# Editing a minibinder against an archaeal NUDIX hydrolase

The target is a NUDIX hydrolase from Archaea.

Target sequence: MGRGVRNLRSQRIVSSGGVIFRTTNGEFEVALISRGKLWCLPKGLIEACETAEETALREIREETGLTGEILKKIGKIHYDFIKEKHFFKTVHFYLLKFIEGSIDDHDYEVDTVKWFPISDGLQILTYPNEKRILEKANKILSQEHLL

Starting binder: SSRERRELDRFLDQLIALFVLSGGNAELFKALLRRYLESTGSSLSVSDFGDLPFKQSFEDDDDEDEEYEYQRFRINF

Here is the predicted structure of the unmutated complex.
Amino acid sequence: MGRGVRNLRSQRIVSSGGVIFRTTNGEFEVALISRGKLWCLPKGLIEACETAEETALREIREETGLTGEILKKIGKIHYDFIKEKHFFKTVHFYLLKFIEGSIDDHDYEVDTVKWFPISDGLQILTYPNEKRILEKANKILSQEHLL
Amino acid sequence: SSRERRELDRFLDQLIALFVLSGGNAELFKALLRRYLESTGSSLSVSDFGDLPFKQSFEDDDDEDEEYEYQRFRINF
Repeated sequence: MGRGVRNLRSQRIVSSGGVIFRTTNGEFEVALISRGKLWCLPKGLIEACETAEETALREIREETGLTGEILKKIGKIHYDFIKEKHFFKTVHFYLLKFIEGSIDDHDYEVDTVKWFPISDGLQILTYPNEKRILEKANKILSQEHLL
Repeated sequence: SSRERRELDRFLDQLIALFVLSGGNAELFKALLRRYLESTGSSLSVSDFGDLPFKQSFEDDDDEDEEYEYQRFRINF
């Protein structure tokens, strides 16, 4: 039989963010953030009384300095951490069209924000699941002419 | 607190990064994690995380062709 059931009082971390894109000379670029040598999609914790969409807009503005318009949901990433207290992490990701703002206005907790062509972003992103999110975003953008 | 939840969220992201850096090698991952936990003064220990500290899945909105959904499971000991 089992050695005992893990303590089932789970802790849930739910975050939201997105792929914010712009068009430059007919090609799509996306804004990515760095912390140290790690590159990632902008995202952050969903706060009380926020929806996942509201969080994505707020976190992208805070972490990149950019304002975007949500076009559609790309997907979710789930992590289930194995330890004495069970931690679940879910991250919602949205596709956003860039509207206005400047990457120079990112918050101080982010080291760098840069625009990358999608192909470069796919190489520089640290996390395999975020690469999958960006791949899906690229598929959506290539097939649906979302401007 | 909101600050504490943000710090946990960032710690979990760091944990995933260490796993990626280790290339999935359990002993390297544990060594990297031990060093990180010591450097930050964390009360957590490597023994809290076993060899594979997380399972992961990807879920498309209305699209289920991703291998990760097949591998999503909950672990009981």

Every structure and binding effect below is computed, not measured, and any of them could be wrong.

## R5->A/D60->Y/E67->L

This candidate edits helix 1 (R5->A) and the two strands (D60->Y, E67->L). Predicted binding is unchanged, so the start remains the best design so far. Binder R5 packs against target L45, and alanine only grazes L45 and I13. D60 pairs with target K136, a salt bridge that tyrosine cannot make. E67 has no steady contact, and leucine adds little. Binder E69 picks up a salt bridge with target R132, which may offset the lost charge pair.

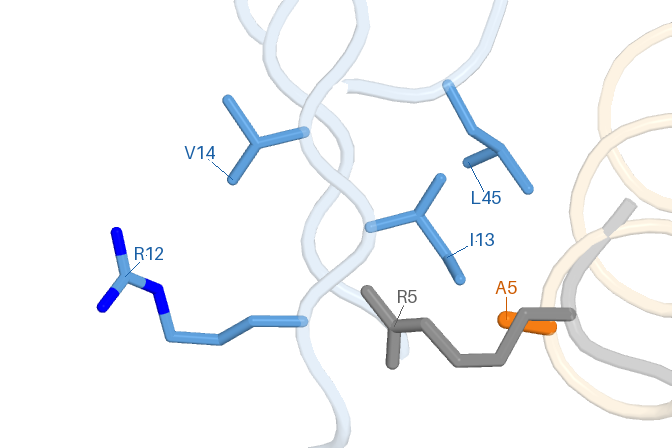
Close-up of R5->A near target residues R12, I13, V14 and L45, with the old side chain in gray, the new one in orange and the target in blue. Throughout, dashed lines are the polar contacts of just the one model drawn; a bond that most other predictions lack is treated as absent in the text.

## D48->R/F58->Y/D61->Q

Two loop edits (D48->R, D61->Q) join one in strand 1 (F58->Y), again on the starting design. Predicted binding is unchanged, and nothing is carried forward. Position 48 grazes target K83 with either side chain. F58 loses its packing on target I133 when it becomes tyrosine, and Q61 no longer rests on K73 as D61 did. The modelled pose also shifts, bringing new strand pairing from binder I75 and F73 to target I82 and D80, so these contacts cannot be pinned to single edits.

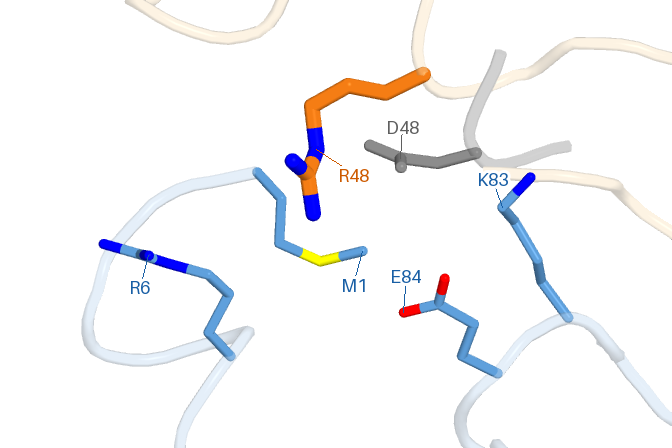
Close-up of D48->R with target residues M1, R6, K83 and E84.

## D9->E/R72->K

Here one acid replaces another in helix 1, and one base replaces another in a loop. The candidate comes out level with the best design so far, which is still the start. D9 packs on target I13, hydrogen-bonds to S15 and pairs with K89. E9 keeps all of that and adds L45 and a salt bridge with K43. Elsewhere, binder R5 loses L45 and L12 loses K89, which may cancel the gain. Position 72 has little to do with the target either way.

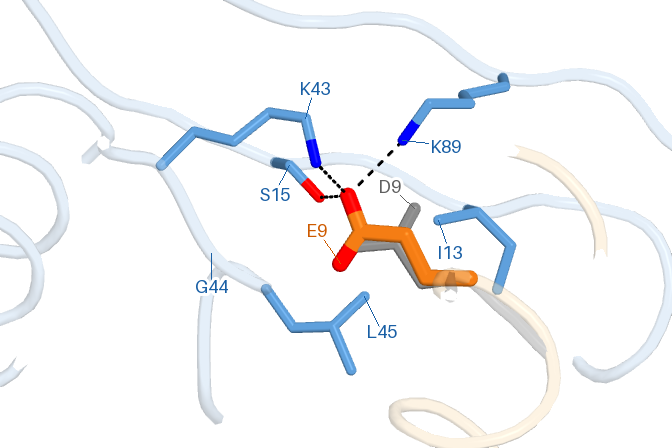
Close-up of D9->E with target residues I13, S15, K43, G44, L45 and K89.

## F54->V/F58->Y

Both edits fall on phenylalanines in strand 1 of the starting design. Predicted binding is unchanged, and the start stays in place. F54 packs on target F81 and F58 on I133; neither replacement keeps a steady contact. The pose shifts as well, and binder R10 gains a salt bridge with target E63 while F73 pairs with D80. Those new contacts may make up for the lost aromatic packing.

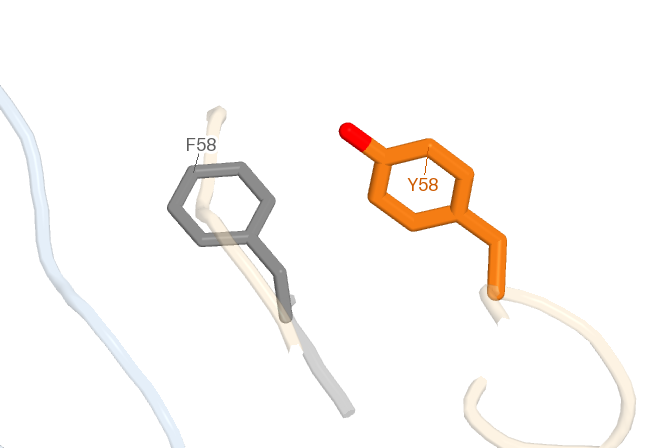
Close-up of F58->Y, with the old binder laid onto the new pose and no target residue close enough to be drawn.

## R10->W/L44->F/R74->E

One helix 1 edit and two loop edits make up this candidate. It is expected to leave affinity where it was, so the start is kept. R10 lies against target R35, a like charge, while pairing with E109. Tryptophan still packs on R35 but gives up the salt bridge: one unfavorable and one favorable charge interaction go together, which may explain the even result. Position 44 touches nothing steadily before or after, and R74 only grazes D80.

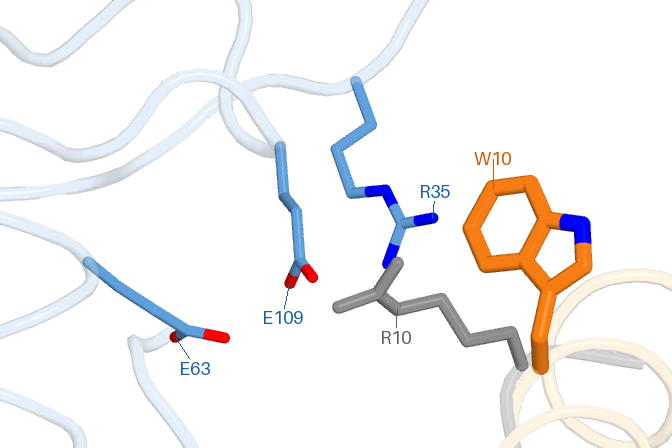
Close-up of R10->W with target residues R35, E63 and E109.

## A17->G/K55->R

A helix 1 alanine becomes glycine, and a strand 1 lysine becomes arginine. Predicted binding holds level, leaving the start as the best design so far. A17 packs on target L38 and Y127, whereas glycine, with no side chain to offer, only grazes them. R55 keeps the backbone pairing with target D80 and the packing on I82, and also packs on D80, as its positive charge would suggest. Several helix 1 contacts elsewhere are lost, including L15 on F81.

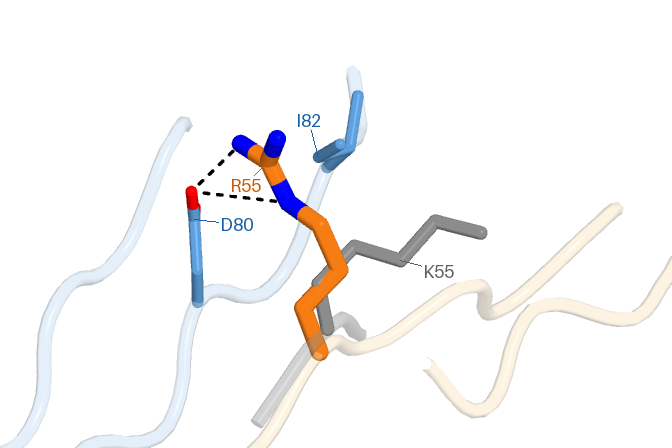
Close-up of K55->R with target residues D80 and I82.

## R5->A/P53->T

R5->A returns, this time with P53->T in strand 1. Predicted binding is improved, and both edits are carried forward. A5 again trades packing on target L45 for a light touch. P53 barely meets I82, but T53 forms a backbone hydrogen bond with it, probably because threonine has the backbone N-H that proline lacks. Binder D61 also pairs with the backbone of I74. R5->A was level in other company, but no candidate tests P53->T alone, so the credit stays shared.

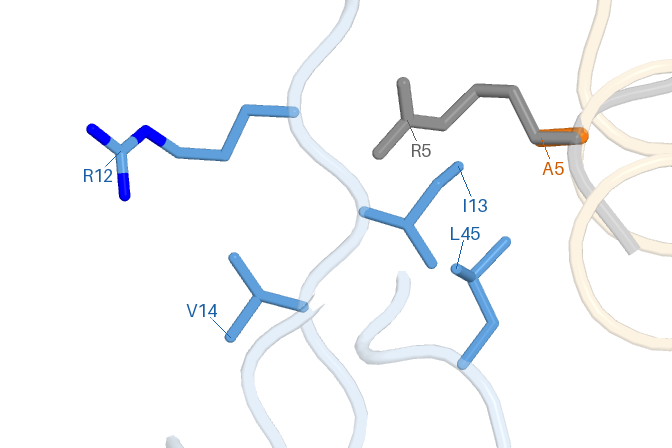
Close-up of R5->A with target residues R12, I13, V14 and L45.

## A17->G/G50->A/Q56->M

Added to the new best are A17->G in helix 1, G50->A in a loop and Q56->M in strand 1. The trio is expected to enhance affinity and becomes part of the best design so far. G17 again loses firm packing on target L38 and Y127. A50 gains a hydrogen bond from its backbone to K83. Q56 packs on Y79 and hydrogen-bonds to N129; M56 drops that bond but packs on both Y79 and P128, a plausible match for a greasy side chain. The three effects are not separated.

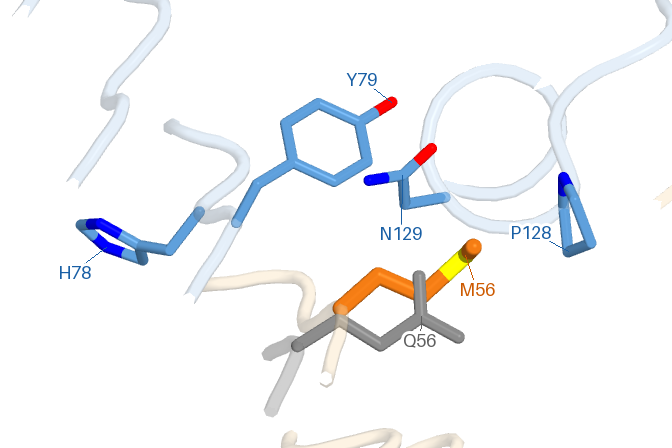
Close-up of Q56->M with target residues H78, Y79, P128 and N129.

## A50->V/D61->W

This candidate enlarges two loop residues of the best design so far. Predicted binding is reduced, and neither edit is kept. V50 retains the backbone hydrogen bond to target K83. W61 spreads over K73, I74, G75 and K76, but gives up D61's backbone pairing with I74. Elsewhere, binder R6 loses its salt bridge with E47 and M56 its packing on P128. More contact at position 61 evidently does not guarantee a better prediction, and the contacts do not show which edit is responsible.

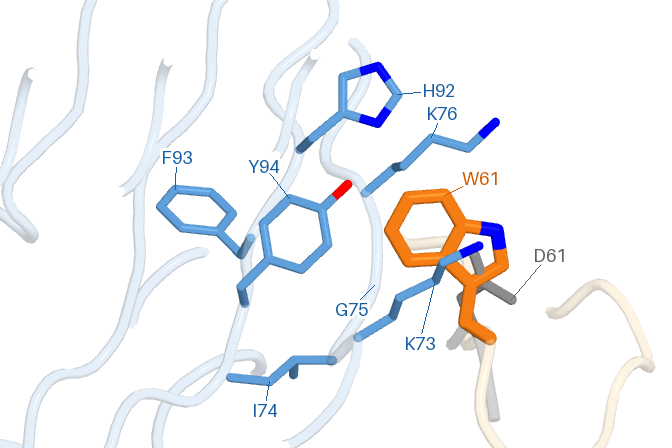
Close-up of D61->W with target residues K73, I74, G75, K76, H92, F93 and Y94.

## I16->V/D61->E

A small trim in helix 1 accompanies a longer acid in the loop. Predicted binding is improved, and both edits join the best design so far. I16 packs on target Y79 and Y127; V16 holds both and also packs on F81. E61 keeps D61's contact with K73 and its backbone pairing with I74. Both edits preserve the character of the side chain, hydrophobic in one case and negative in the other, which may be why the contacts survive. The gain cannot be divided between them.

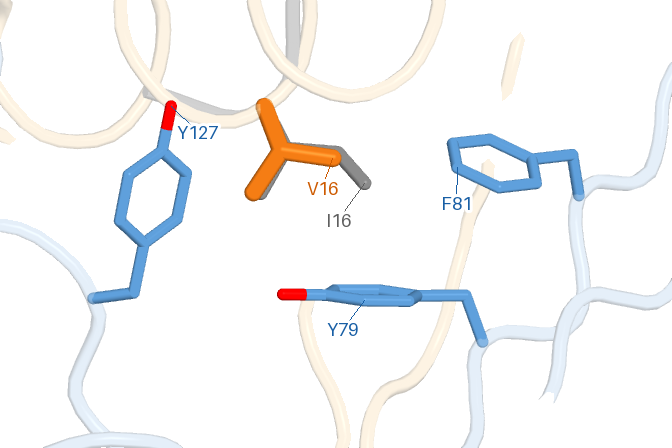
Close-up of I16->V with target residues Y79, F81 and Y127.

## L44->Y/L52->R/F58->L

Two loop leucines and a strand 1 phenylalanine change together. Predicted binding is greatly reduced, and the best design so far stands. Y44 still finds no steady partner. R52 packs on target F81 and K83, placing a positive charge beside a lysine, which may be part of the problem. L58 keeps R132 and I133 and adds K136. Binder M56 loses P128, E61 loses its pairing with I74, and D62 its salt bridge with K72. No single edit can be blamed.

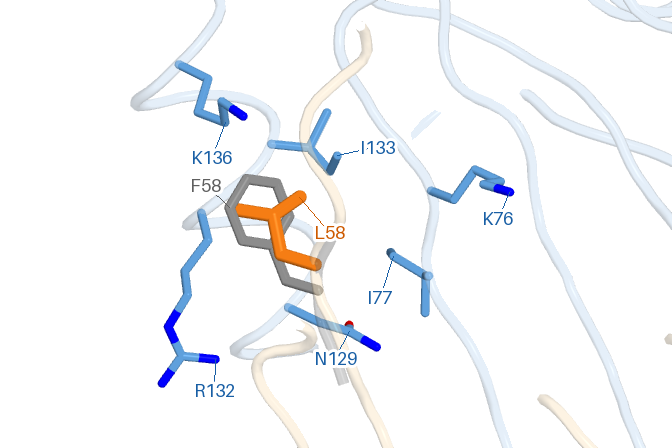
Close-up of F58->L with target residues K76, I77, N129, R132, I133 and K136.

## D9->N/F54->I

D9->N removes a charge from helix 1, and F54->I removes an aromatic ring from strand 1. Predicted binding is unchanged, so neither is adopted. N9 still packs on target I13 and hydrogen-bonds to S15, with a hydrogen bond to K89 in place of the salt bridge. I54 still packs on F81, as a hydrophobic side chain plausibly can.

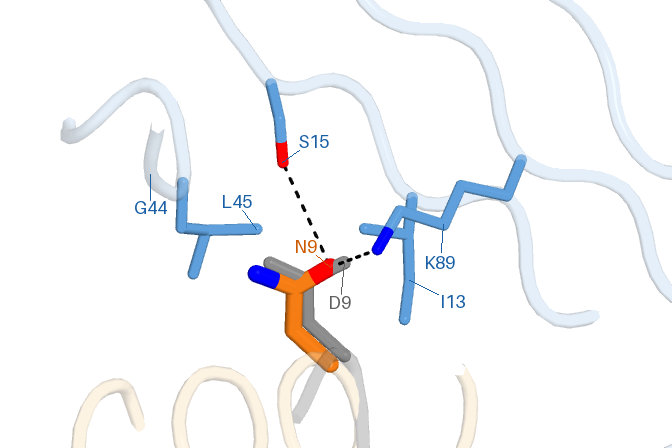
Close-up of D9->N with target residues I13, S15, G44, L45 and K89.

## R10->H/E69->D

This pair covers helix 1 and strand 2. The prediction does not move, nor does the best design so far. R10 now pairs with target E63 while still crowding R35. H10 leaves both and only grazes E109. D69 forms a salt bridge with R132 where E69 merely brushed P128, perhaps balancing the pair lost at position 10.

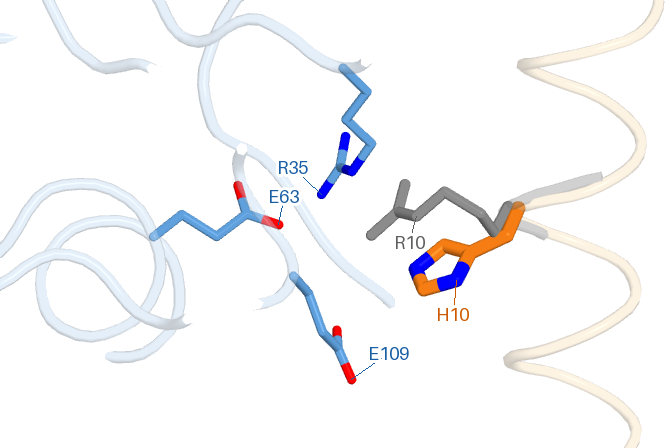
Close-up of R10->H with target residues R35, E63 and E109.

## R10->H/Q14->A/E69->D

The previous pair returns with Q14->A added in helix 1. Predicted binding is again unchanged, and all three edits are left behind. Q14 grazes target R35, L38 and Y127; A14 still grazes the last two. Since the pair without it was also level, Q14->A appears to make little difference here.

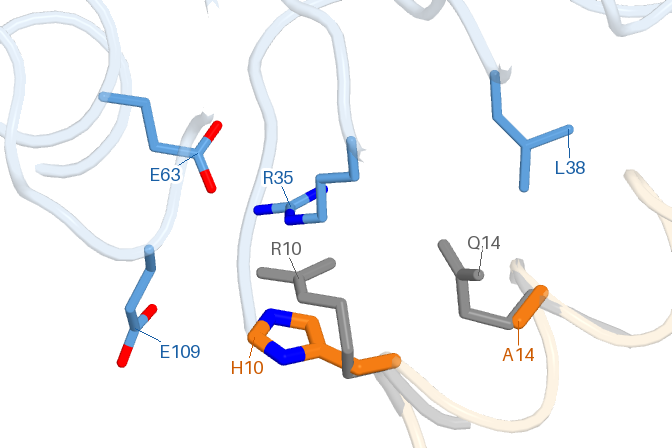
Close-up of R10->H and Q14->A with target residues R35, L38, E63 and E109.

## D9->N/D63->E/F77->L

D9->N comes back alongside two loop edits. The candidate ranks level, and the best design so far is kept. N9 packs on target I13 and L45 and hydrogen-bonds to K89, but loses S15. Positions 63 and 77 have no steady target contact before or after, which fits the flat result.

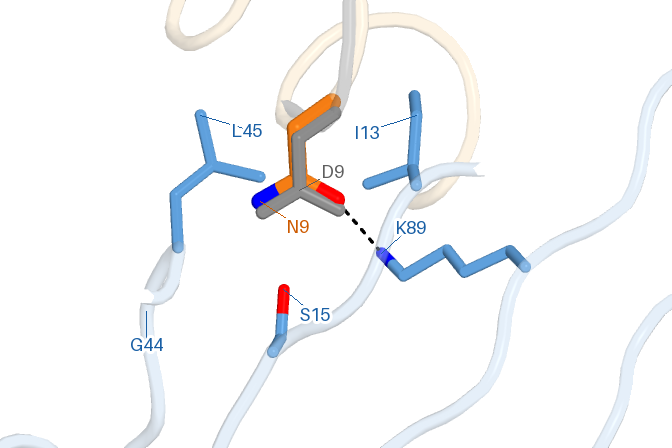
Close-up of D9->N with target residues I13, S15, G44, L45 and K89.

## L28->I/D51->G

One edit sits in helix 2, the other in a loop. Predicted binding is unchanged, and neither is carried forward. Position 28 is away from the target with either side chain, and position 51 only grazes I82. Binder L52 gains packing on I82, without a visible benefit.

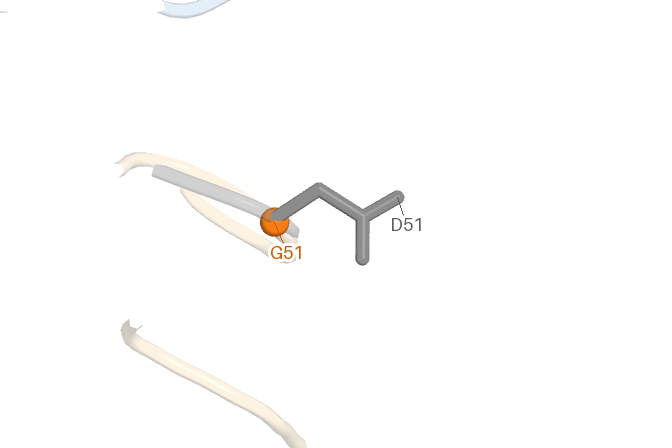
Close-up of D51->G, with no target residue close enough to be drawn.

## R10->W/K55->H/M56->H

Tryptophan returns at position 10, with histidines at two neighboring positions in strand 1. The combination is expected to reduce affinity, so the best design so far stays. W10 keeps R35 but loses the salt bridge with E63. H55 keeps its backbone pairing with D80 but not the side-chain packing. H56 holds Y79 and hydrogen-bonds to N129, yet loses P128; a more polar side chain may suit that patch less well than methionine. The edits' shares remain unknown.

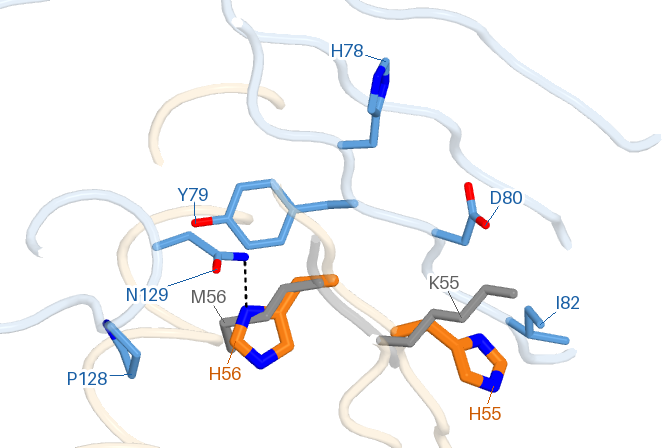
Close-up of K55->H and M56->H with target residues H78, Y79, D80, I82, P128 and N129.

## D9->N/L18->F

Both edits lie in helix 1. Predicted binding is unchanged, and neither is adopted. N9 keeps I13 and S15, adds L45, and swaps its salt bridge with K89 for hydrogen bonds. F18 packs on target L38, which L18 only grazed, as a larger hydrophobic side chain might. The added contact brings no predicted gain.

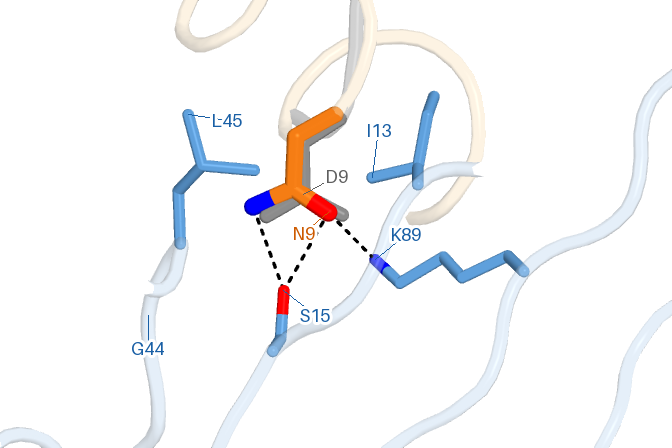
Close-up of D9->N with target residues I13, S15, G44, L45 and K89.

## The final design

The overall best carries R5->A/I16->V/A17->G/G50->A/P53->T/Q56->M/D61->E, and its predicted binding is far better than the start's.

Final binder: SSREARELDRFLDQLVGLFVLSGGNAELFKALLRRYLESTGSSLSVSDFADLTFKMSFEDEDDEDEEYEYQRFRINF

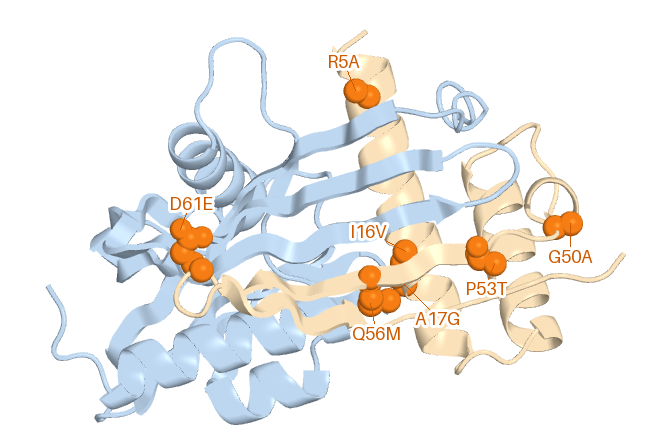
The whole final complex, with the target in pale blue, the binder in pale orange and the side chains that differ from the start as orange spheres.

## What this target wants from a binder

The predictions favor a helix and a strand working together. On helix 1, hydrophobic side chains at L8, L12, V16 and V20 cover target residues including I13, F87, F81, Y79, Y127 and P128. Valine at 16 arrives in an improved candidate, though with D61->E. D13 pairs with K43 and K89. At position 9, both acids and asparagine rank level, so a polar side chain that reaches K89 seems sufficient.

Strand 1 pairs with the target's backbone from I82 to I74. The predictions favor threonine over proline at 53 and methionine at 56, but only within combinations. Position 54 tolerates smaller hydrophobic side chains. At the far end, acids suit a lysine-rich patch: E59, D60, E61 and D62 face K76, K136, K73 and K72. Still, losing the acid at 60 or 61 is not always costly in the predictions.

Position 10 is permissive: tryptophan and histidine both rank level in at least one setting. What the predictions advise against is less certain, because every weaker candidate combines edits: tryptophan at 61 with valine at 50, arginine at 52 with changes at 44 and 58, and histidines at 55 and 56 with tryptophan at 10. These combinations are best avoided as sets, and their members tested singly before any is ruled out.